Reading mutations in a minibinder for an Erwiniaceae protein

The target is an Erwiniaceae protein containing a putative pyridoxamine 5'-phosphate oxidase domain, and the chain shown may be just one domain of it. The site combines a loop near its amino terminus, the helix that follows, and a turn between two strands.

The target sequence is: MRKERYMTDNNILPARLMELLDGSLPDSHLYQAIRLSSVGENGWPYAAQLSLGEIIAQSPRQLLFAIWPDSTTTYNLKRDGKITLALVLDGAVLEIQALATLRAEALTALRLAVFQADVKRVRFHRAPYATVVNGLTFCLQDEAAARARWREQIDALKALA

The starting binder, 63 residues long, is: MKLSDFLEEQGYSEALQDAIRAYVGRNLPDKLDEDGDLDVDDTPDLADAIDAAWKEYKAEKRR

Predicted starting complex, target first:
């Protein structure tokens, strides 16, 4: 079985993701959403998104992210902490499987629930016949307000880390 | 796969790779081969060691 190749997982976050999630909010990915999937109460994968302003890498094996406390994702994670994060990086889809645990009910005055994600598996999904060019992207209604809010959130996450 | 090839594949800088190998040499010496490398698949604690080495390296860079 091919599964034997994955029995000793030494999965760590690659350098480029560590740099992307160091709180610098780099323009290269500022407008790409990170797909956050959780286990729904009926067992179906539930899809949500994070911006770079809502997540940091604390280390190669630990992520810290903030989401709305009264959201379906928060409810899912309190019940079952398994998540998948996905984004386009280096011409491929980077997939991260992690176990999320509640770190704080509120991120200071921002009233965001904070989860720590312990990395379990890191994979690049590459096709031999294609290079992935773009992920899920967005534009902002008020860029200055969004960047200010993102900076505030990142500073709070870094202080909690 | 050998640790040296693994770290290169992850894209870590040469300085960070050196710091990780030094940390592993201090903390997992029984896993090292004659070349000072190790087999990633035979080292179940490796990811935790890399994580700890990274934290040590970043703390030193902040000084």

All structures here are modeled, so read every effect on binding as a prediction, not a measurement.

At the start, binder Phe6 in helix 1, Tyr12 in the following loop and Ile50 in helix 3 gather around target Ile12. Binder Gln10 makes a backbone hydrogen bond with target Ala15, and binder Val40, Leu46 and Ala47 meet target Asn10. Binder Asp51, Trp54 and Lys55 cover the target's turn, Gln58 to Gln62. Each candidate is made from the parent, the best design so far, and compared with it.

We begin with p.Ser4Asn in helix 1: predicted binding is about level with the parent. Neither side chain keeps hold of the target, and both are small and polar, which may explain the indifference. The parent stays.

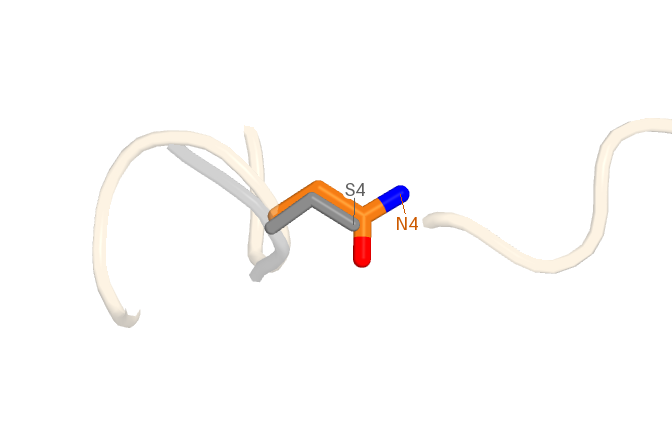
The p.Ser4Asn site, with the old side chain gray and the new one orange; target residues, blue in these close-ups, are too distant to appear. Throughout, dashed lines are the polar contacts of just the one model drawn; the discussion ignores those that don't recur across predictions.

Compared with the parent, the candidate carrying p.Tyr12Met and p.Lys55His shows a large predicted loss of affinity. Binder Tyr12 lies against target Ile12 and Ala15 and hydrogen-bonds to the Leu13 backbone; binder Lys55 rests on target Ser59 and hydrogen-bonds to Gln62. Methionine lacks the ring and hydroxyl, and histidine lacks lysine's reach. The pair cannot be placed reliably on the target, and either change could be responsible.

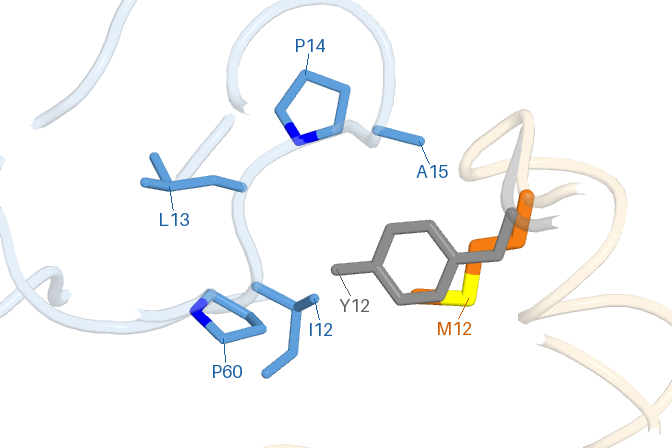
The p.Tyr12Met site with target Ile12, Leu13, Pro14, Ala15 and Pro60.

Next, p.Ala47Val versus the parent: the variant is predicted to bind more weakly. In helix 3, alanine touches target Asn10 and Arg61, whereas valine touches target Asn11, Ile12 and Arg61. The branched side chain may crowd a space that suits a methyl group, so we keep alanine.

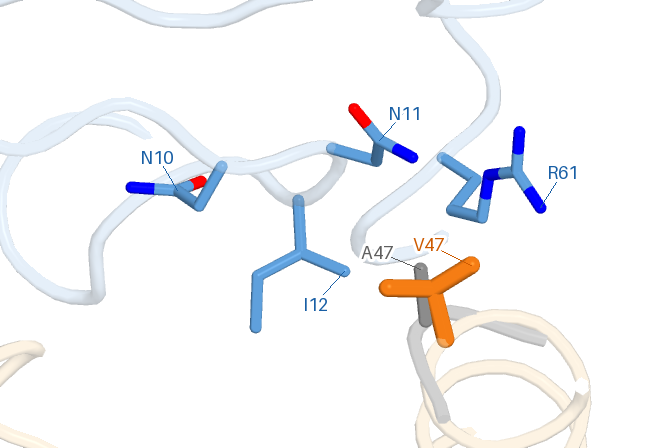
The p.Ala47Val site with target Asn10, Asn11, Ile12 and Arg61.

The mutation p.Leu28Met is predicted to be favorable for binding. This binder loop position has no lasting contact with the target before or after, so the contacts do not explain the gain. This candidate becomes the parent.

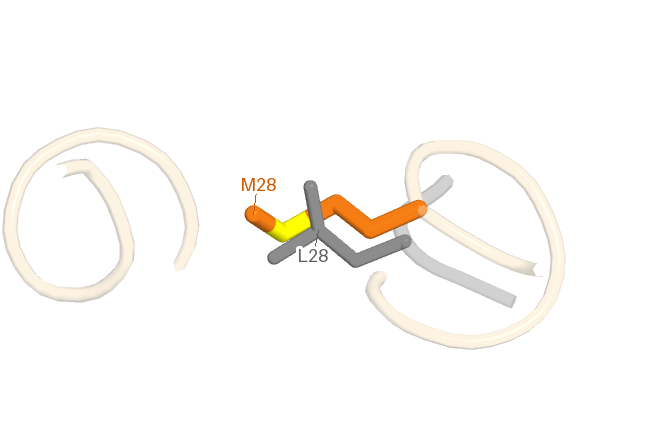
The p.Leu28Met site, with no target residue near enough to draw.

For binding to the target, p.Gln10Met with p.Leu46Phe is predicted to be detrimental. Binder Met10 keeps the parent's backbone bond to target Ala15 and its packing on Ile12, and adds Pro14. Binder position 46, in helix 3, has no persistent contact in either design. Binder Ala47 reaches target Ile12, but binder Tyr12 leaves it, and binder Lys55 loses its bond to target Gln62. Those losses may outweigh the added packing, and both mutations are dropped.

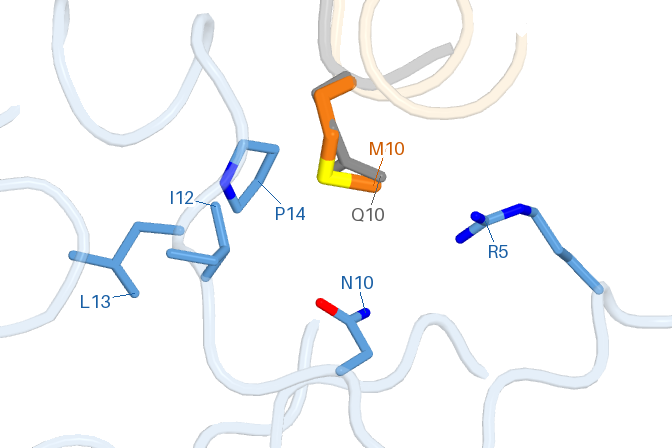
The p.Gln10Met site with target Arg5, Asn10, Ile12, Leu13 and Pro14.

After p.Asp41Glu and p.Ile50Leu, predicted binding is much weaker, and the model finds no dependable pose. Binder loop residue Asp41 has no regular partner in the parent, while binder Ile50 sits on target Ile12. Leucine is similarly hydrophobic but branches differently, which could spoil a close fit, though the pairing prevents us from blaming it alone.

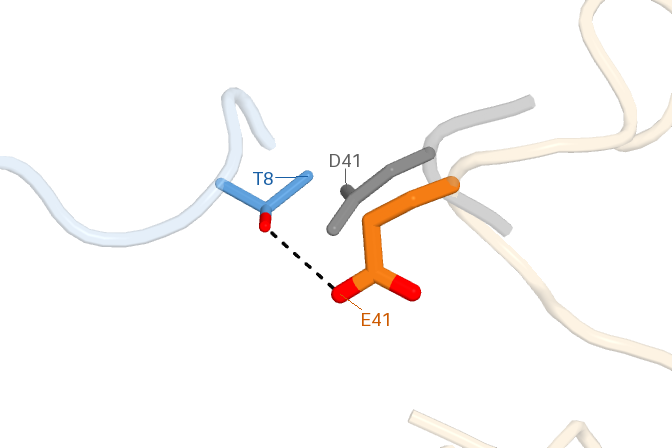
The p.Asp41Glu site with target Thr8.

Now p.Ala47Asp and p.Asp51Trp in helix 3: predicted binding is far below the parent's, with no trustworthy placement. Binder Ala47 and Asp51 both touch target Arg61, and Asp51 hydrogen-bonds to target Ser59 and the Arg61 backbone. Tryptophan cannot reproduce a carboxylate's bonding, and moving the negative charge a helical turn away does not appear to compensate.

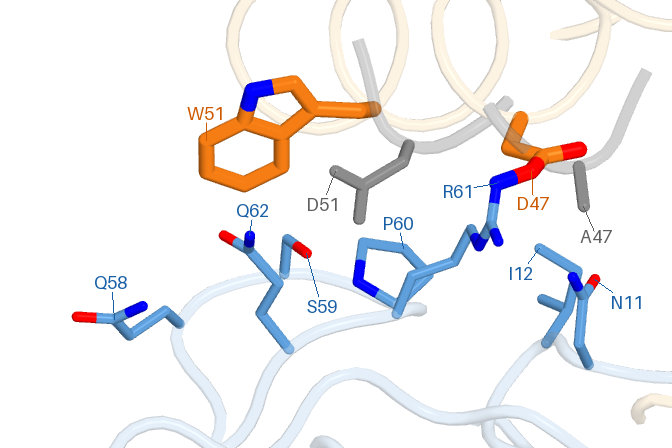
The p.Ala47Asp and p.Asp51Trp sites with target Asn11, Ile12 and Gln58 to Gln62.

Relative to the parent, the binder carrying p.Glu9Leu and p.Ala19Tyr shows a predicted gain in affinity. Neither position, in helix 1 and helix 2 respectively, contacts the target consistently before or after. Larger nonpolar surfaces might improve the binder's own packing, but that is conjecture. Both mutations enter the new parent.

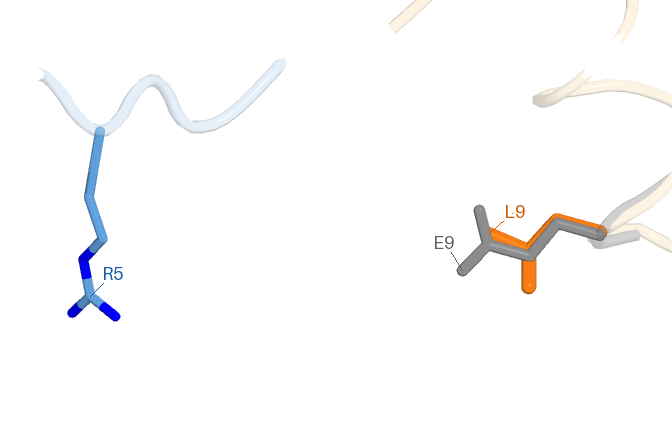
The p.Glu9Leu site with target Arg5.

Set p.Lys58Glu against the parent: the variant is predicted to bind far more weakly. This helix 3 position holds no target residue with either charge. Yet binder Val40 and Thr43 lose their backbone bonds to target Asn10, and Val40 loses its packing there. Charge reversal in an already acidic binder may disturb the fold or its orientation. Lysine stays.

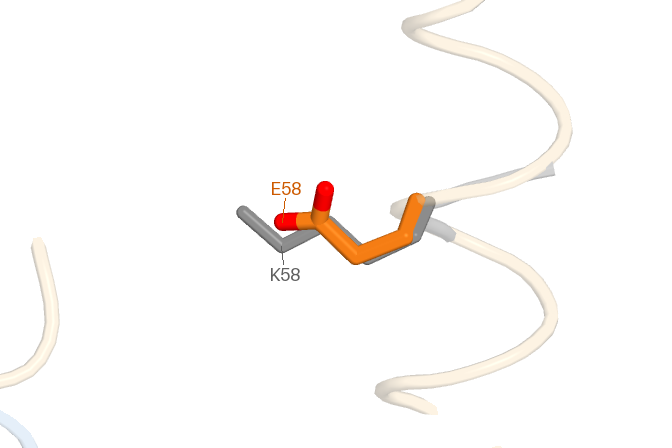
The p.Lys58Glu site, with no target residue close enough to show.

The combination of p.Leu9Glu and p.Gly25Ala is predicted to be unfavorable for binding. Neither binder position 9 nor position 25, in helix 2, engages the target in either form, so the contacts offer no explanation. Undoing Leu9 may matter, but the accompanying alanine prevents a clean test. The parent is retained.

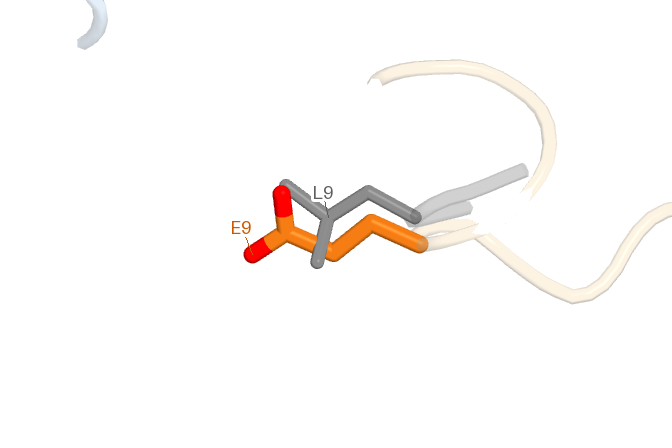
The p.Leu9Glu site, where no target residue is within drawing range.

For binding, the loop mutations p.Tyr12Leu and p.Thr43Leu are predicted to be highly detrimental, and the pose becomes uncertain. Leucine could offer target Ile12 and Ala15 a hydrophobic surface, but has no hydroxyl for the target's Leu13 backbone. Binder Thr43 bonds to target Asn10 through its backbone, so any harm there would probably come through altered loop shape.

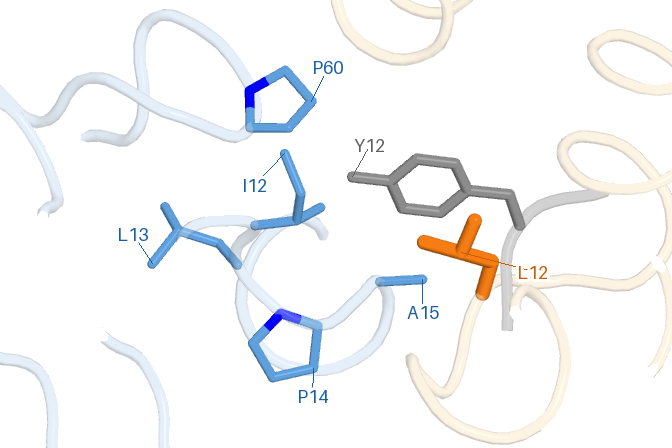
The p.Tyr12Leu site with target Ile12, Leu13, Pro14, Ala15 and Pro60.

Following p.Phe6Trp and p.Ile50Gln, computed binding is much weaker, and no convincing complex forms. Both original binder residues press on target Ile12. One mutation enlarges a ring and the other brings a polar amide into a nonpolar cluster; either could disrupt the fit.

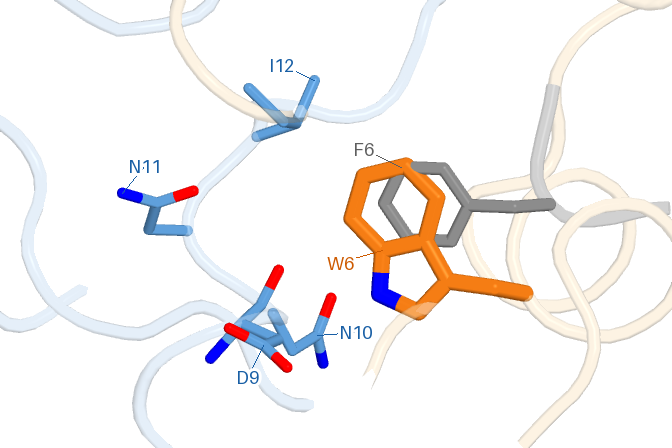
The p.Phe6Trp site with target Asp9, Asn10, Asn11 and Ile12.

Consider p.Asp45Ile in the loop before helix 3: predicted binding is sharply down from the parent. Aspartate only grazes target Asn10, and isoleucine has no stable contact. Binder Val40 and Thr43 also lose their hold on target Asn10. A bulky, branched side chain plausibly distorts the loop that presents their backbones, so it is not kept.

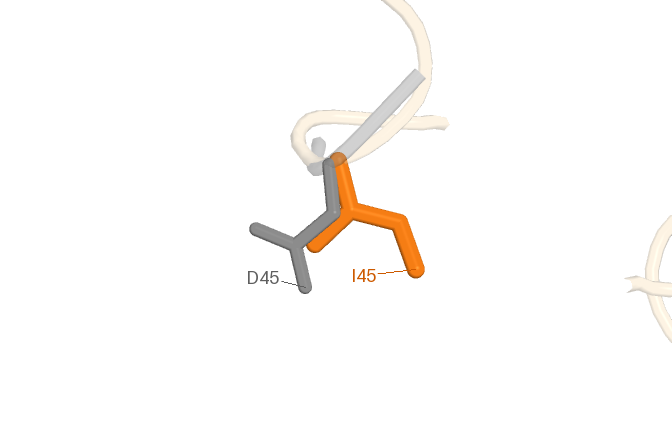
The p.Asp45Ile site, with no target residue near enough to appear.

Beside the parent, the candidate with p.Phe6Gln and p.Gln10Glu shows a large predicted drop in affinity. Binder Gln6 merely brushes target Asn10 and Ile12, where phenylalanine packed on Ile12. Binder Glu10 keeps its old contacts and adds a hydrogen bond to target Asn10 and packing on Pro14, which binder Tyr12 also reaches. However, binder Val40 and Thr43 release target Asn10. The new contacts seem a poor exchange for the ring and the loop's grip.

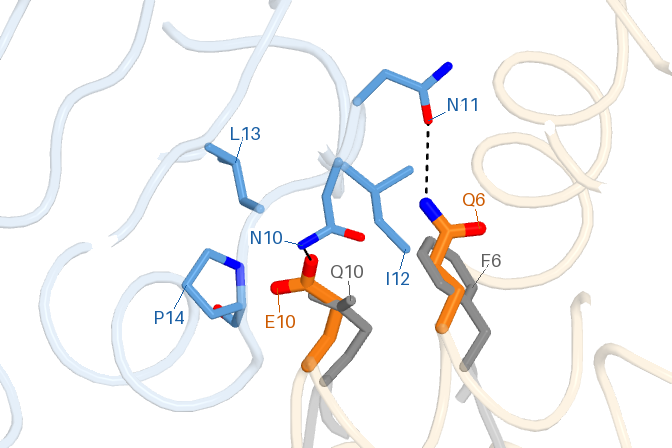
The p.Phe6Gln and p.Gln10Glu sites with target Asn10 to Pro14.

Take p.Glu14Pro with p.Val40Ala versus the parent: the variant is expected to bind less tightly. Binder position 14, in helix 2, stays clear of the target. Ala40 loses both the packing and the backbone bond that valine made with target Asn10. Binder Thr43, Leu46 and Ala47 lose their backbone bonds to it too, although binder Phe6 now touches it. Valine may steady this network, but the proline could also contribute. Neither is carried forward.

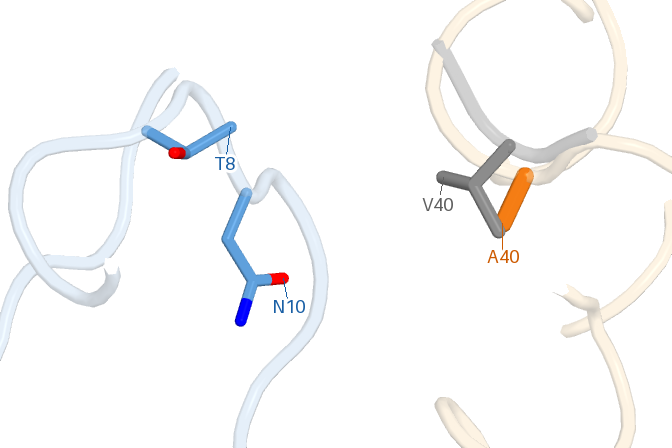
The p.Val40Ala site with target Thr8 and Asn10.

On its own, p.Tyr12Ser is predicted to be strongly unfavorable for binding, leaving no credible pose. Serine keeps a hydroxyl but is probably too short to reach the target's Leu13 backbone or cover its Ile12 and Ala15. Read with the methionine and leucine candidates, this suggests the position needs ring and hydroxyl together.

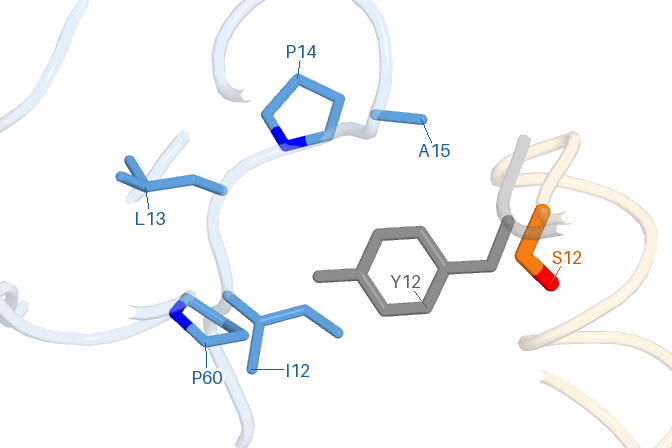
The p.Tyr12Ser variant laid onto the parent's pose, with target Ile12, Leu13, Pro14, Ala15 and Pro60.

For binding to the target, p.Leu16Val with p.Asp45Gly is predicted to be beneficial. Binder position 16, in helix 2, remains off the interface, and Gly45 skims target Asn10 as aspartate did. Binder Tyr12, however, extends its packing to target Pro14 and Met18. Valine may let the tyrosine settle differently, or glycine may ease a loop that fared badly with isoleucine. We cannot separate them, and both join the parent.

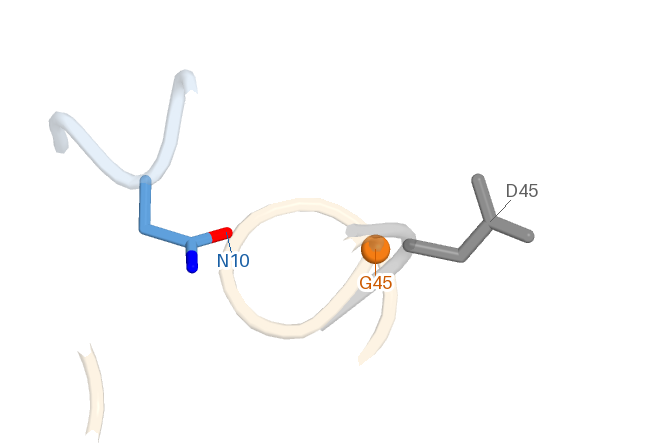
The p.Asp45Gly site with target Asn10.

With p.Phe6Met and p.Asp42Glu, predicted binding is far weaker. Binder Met6 still touches target Ile12 and adds Asn10, but the longer Glu42 loses the salt bridge that binder Asp42 made with target Lys3. The binder shifts: its Val40 leaves target Asn10, and its Gln10 trades packing on target Ile12 for packing on Pro14 and hydrogen bonds to Asn10 and the Ile12 backbone. Preserving hydrophobicity and charge apparently does not preserve geometry.

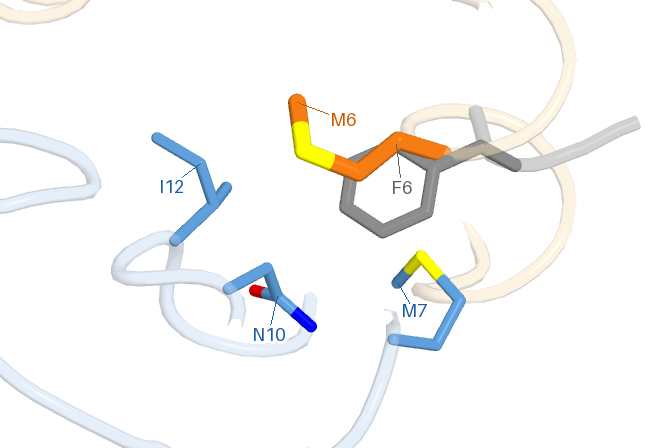
The p.Phe6Met site with target Met7, Asn10 and Ile12.

Then p.Asp51Trp and p.Trp54Leu in helix 3: predicted binding falls steeply from the parent, and the placement is unreliable. Binder Asp51 gives up the carboxylate that bonds to the target's turn, while leucine replaces the broad ring spanning target Met18, Gln58, Ser59 and Pro60. Either loss could be decisive.

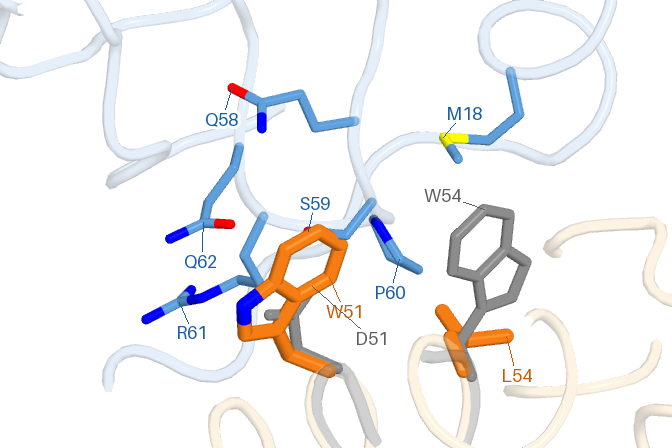
The p.Asp51Trp and p.Trp54Leu variant laid onto the parent's pose, with target Met18 and Gln58 to Gln62.

The best design overall carries p.Glu9Leu, p.Leu16Val, p.Ala19Tyr, p.Leu28Met and p.Asp45Gly. It is predicted to bind far better than the start, with a confidently modeled interface.

Its sequence is: MKLSDFLELQGYSEAVQDYIRAYVGRNMPDKLDEDGDLDVDDTPGLADAIDAAWKEYKAEKRR

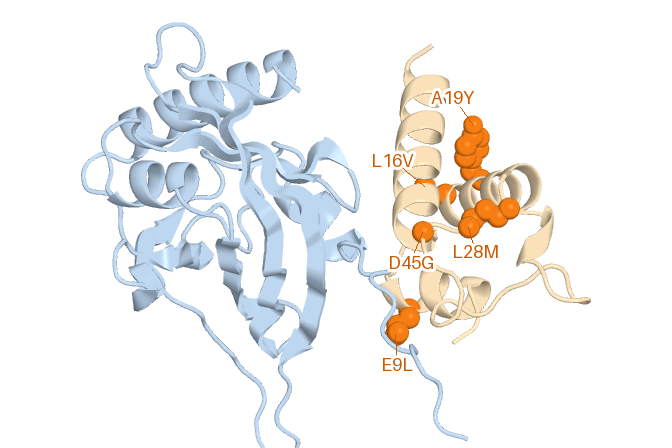
The final complex, with the target pale blue, the binder pale orange and side chains that differ from the start as orange spheres.

What does this target want? The predictions favor a nonpolar cluster around target Ile12, built from binder Phe6, Tyr12 and Ile50, with Gln10 alongside bonding through its backbone to target Ala15. The case for tyrosine is clearest, since it was also replaced alone. At the target's turn, they favor a small carboxylate at binder position 51, a broad aromatic at 54 and lysine at 55, though these were only changed in pairs. Binder Asp48 adds a salt bridge to target Arg61.

They also favor a binder loop that offers its backbone to target Asn10, through Val40 and Thr43 together with Leu46 and a small Ala47 in helix 3. Binder Asp41 and Pro44 meet target Thr8, and binder Asp42 pairs with target Lys3. The models argue against bulky branching at binder positions 45 and 47, glutamate at 58, and new contacts bought by releasing target Asn10. The predicted gains all come from positions with little or no target contact, so keep the contacting side chains and explore the framework that supports them.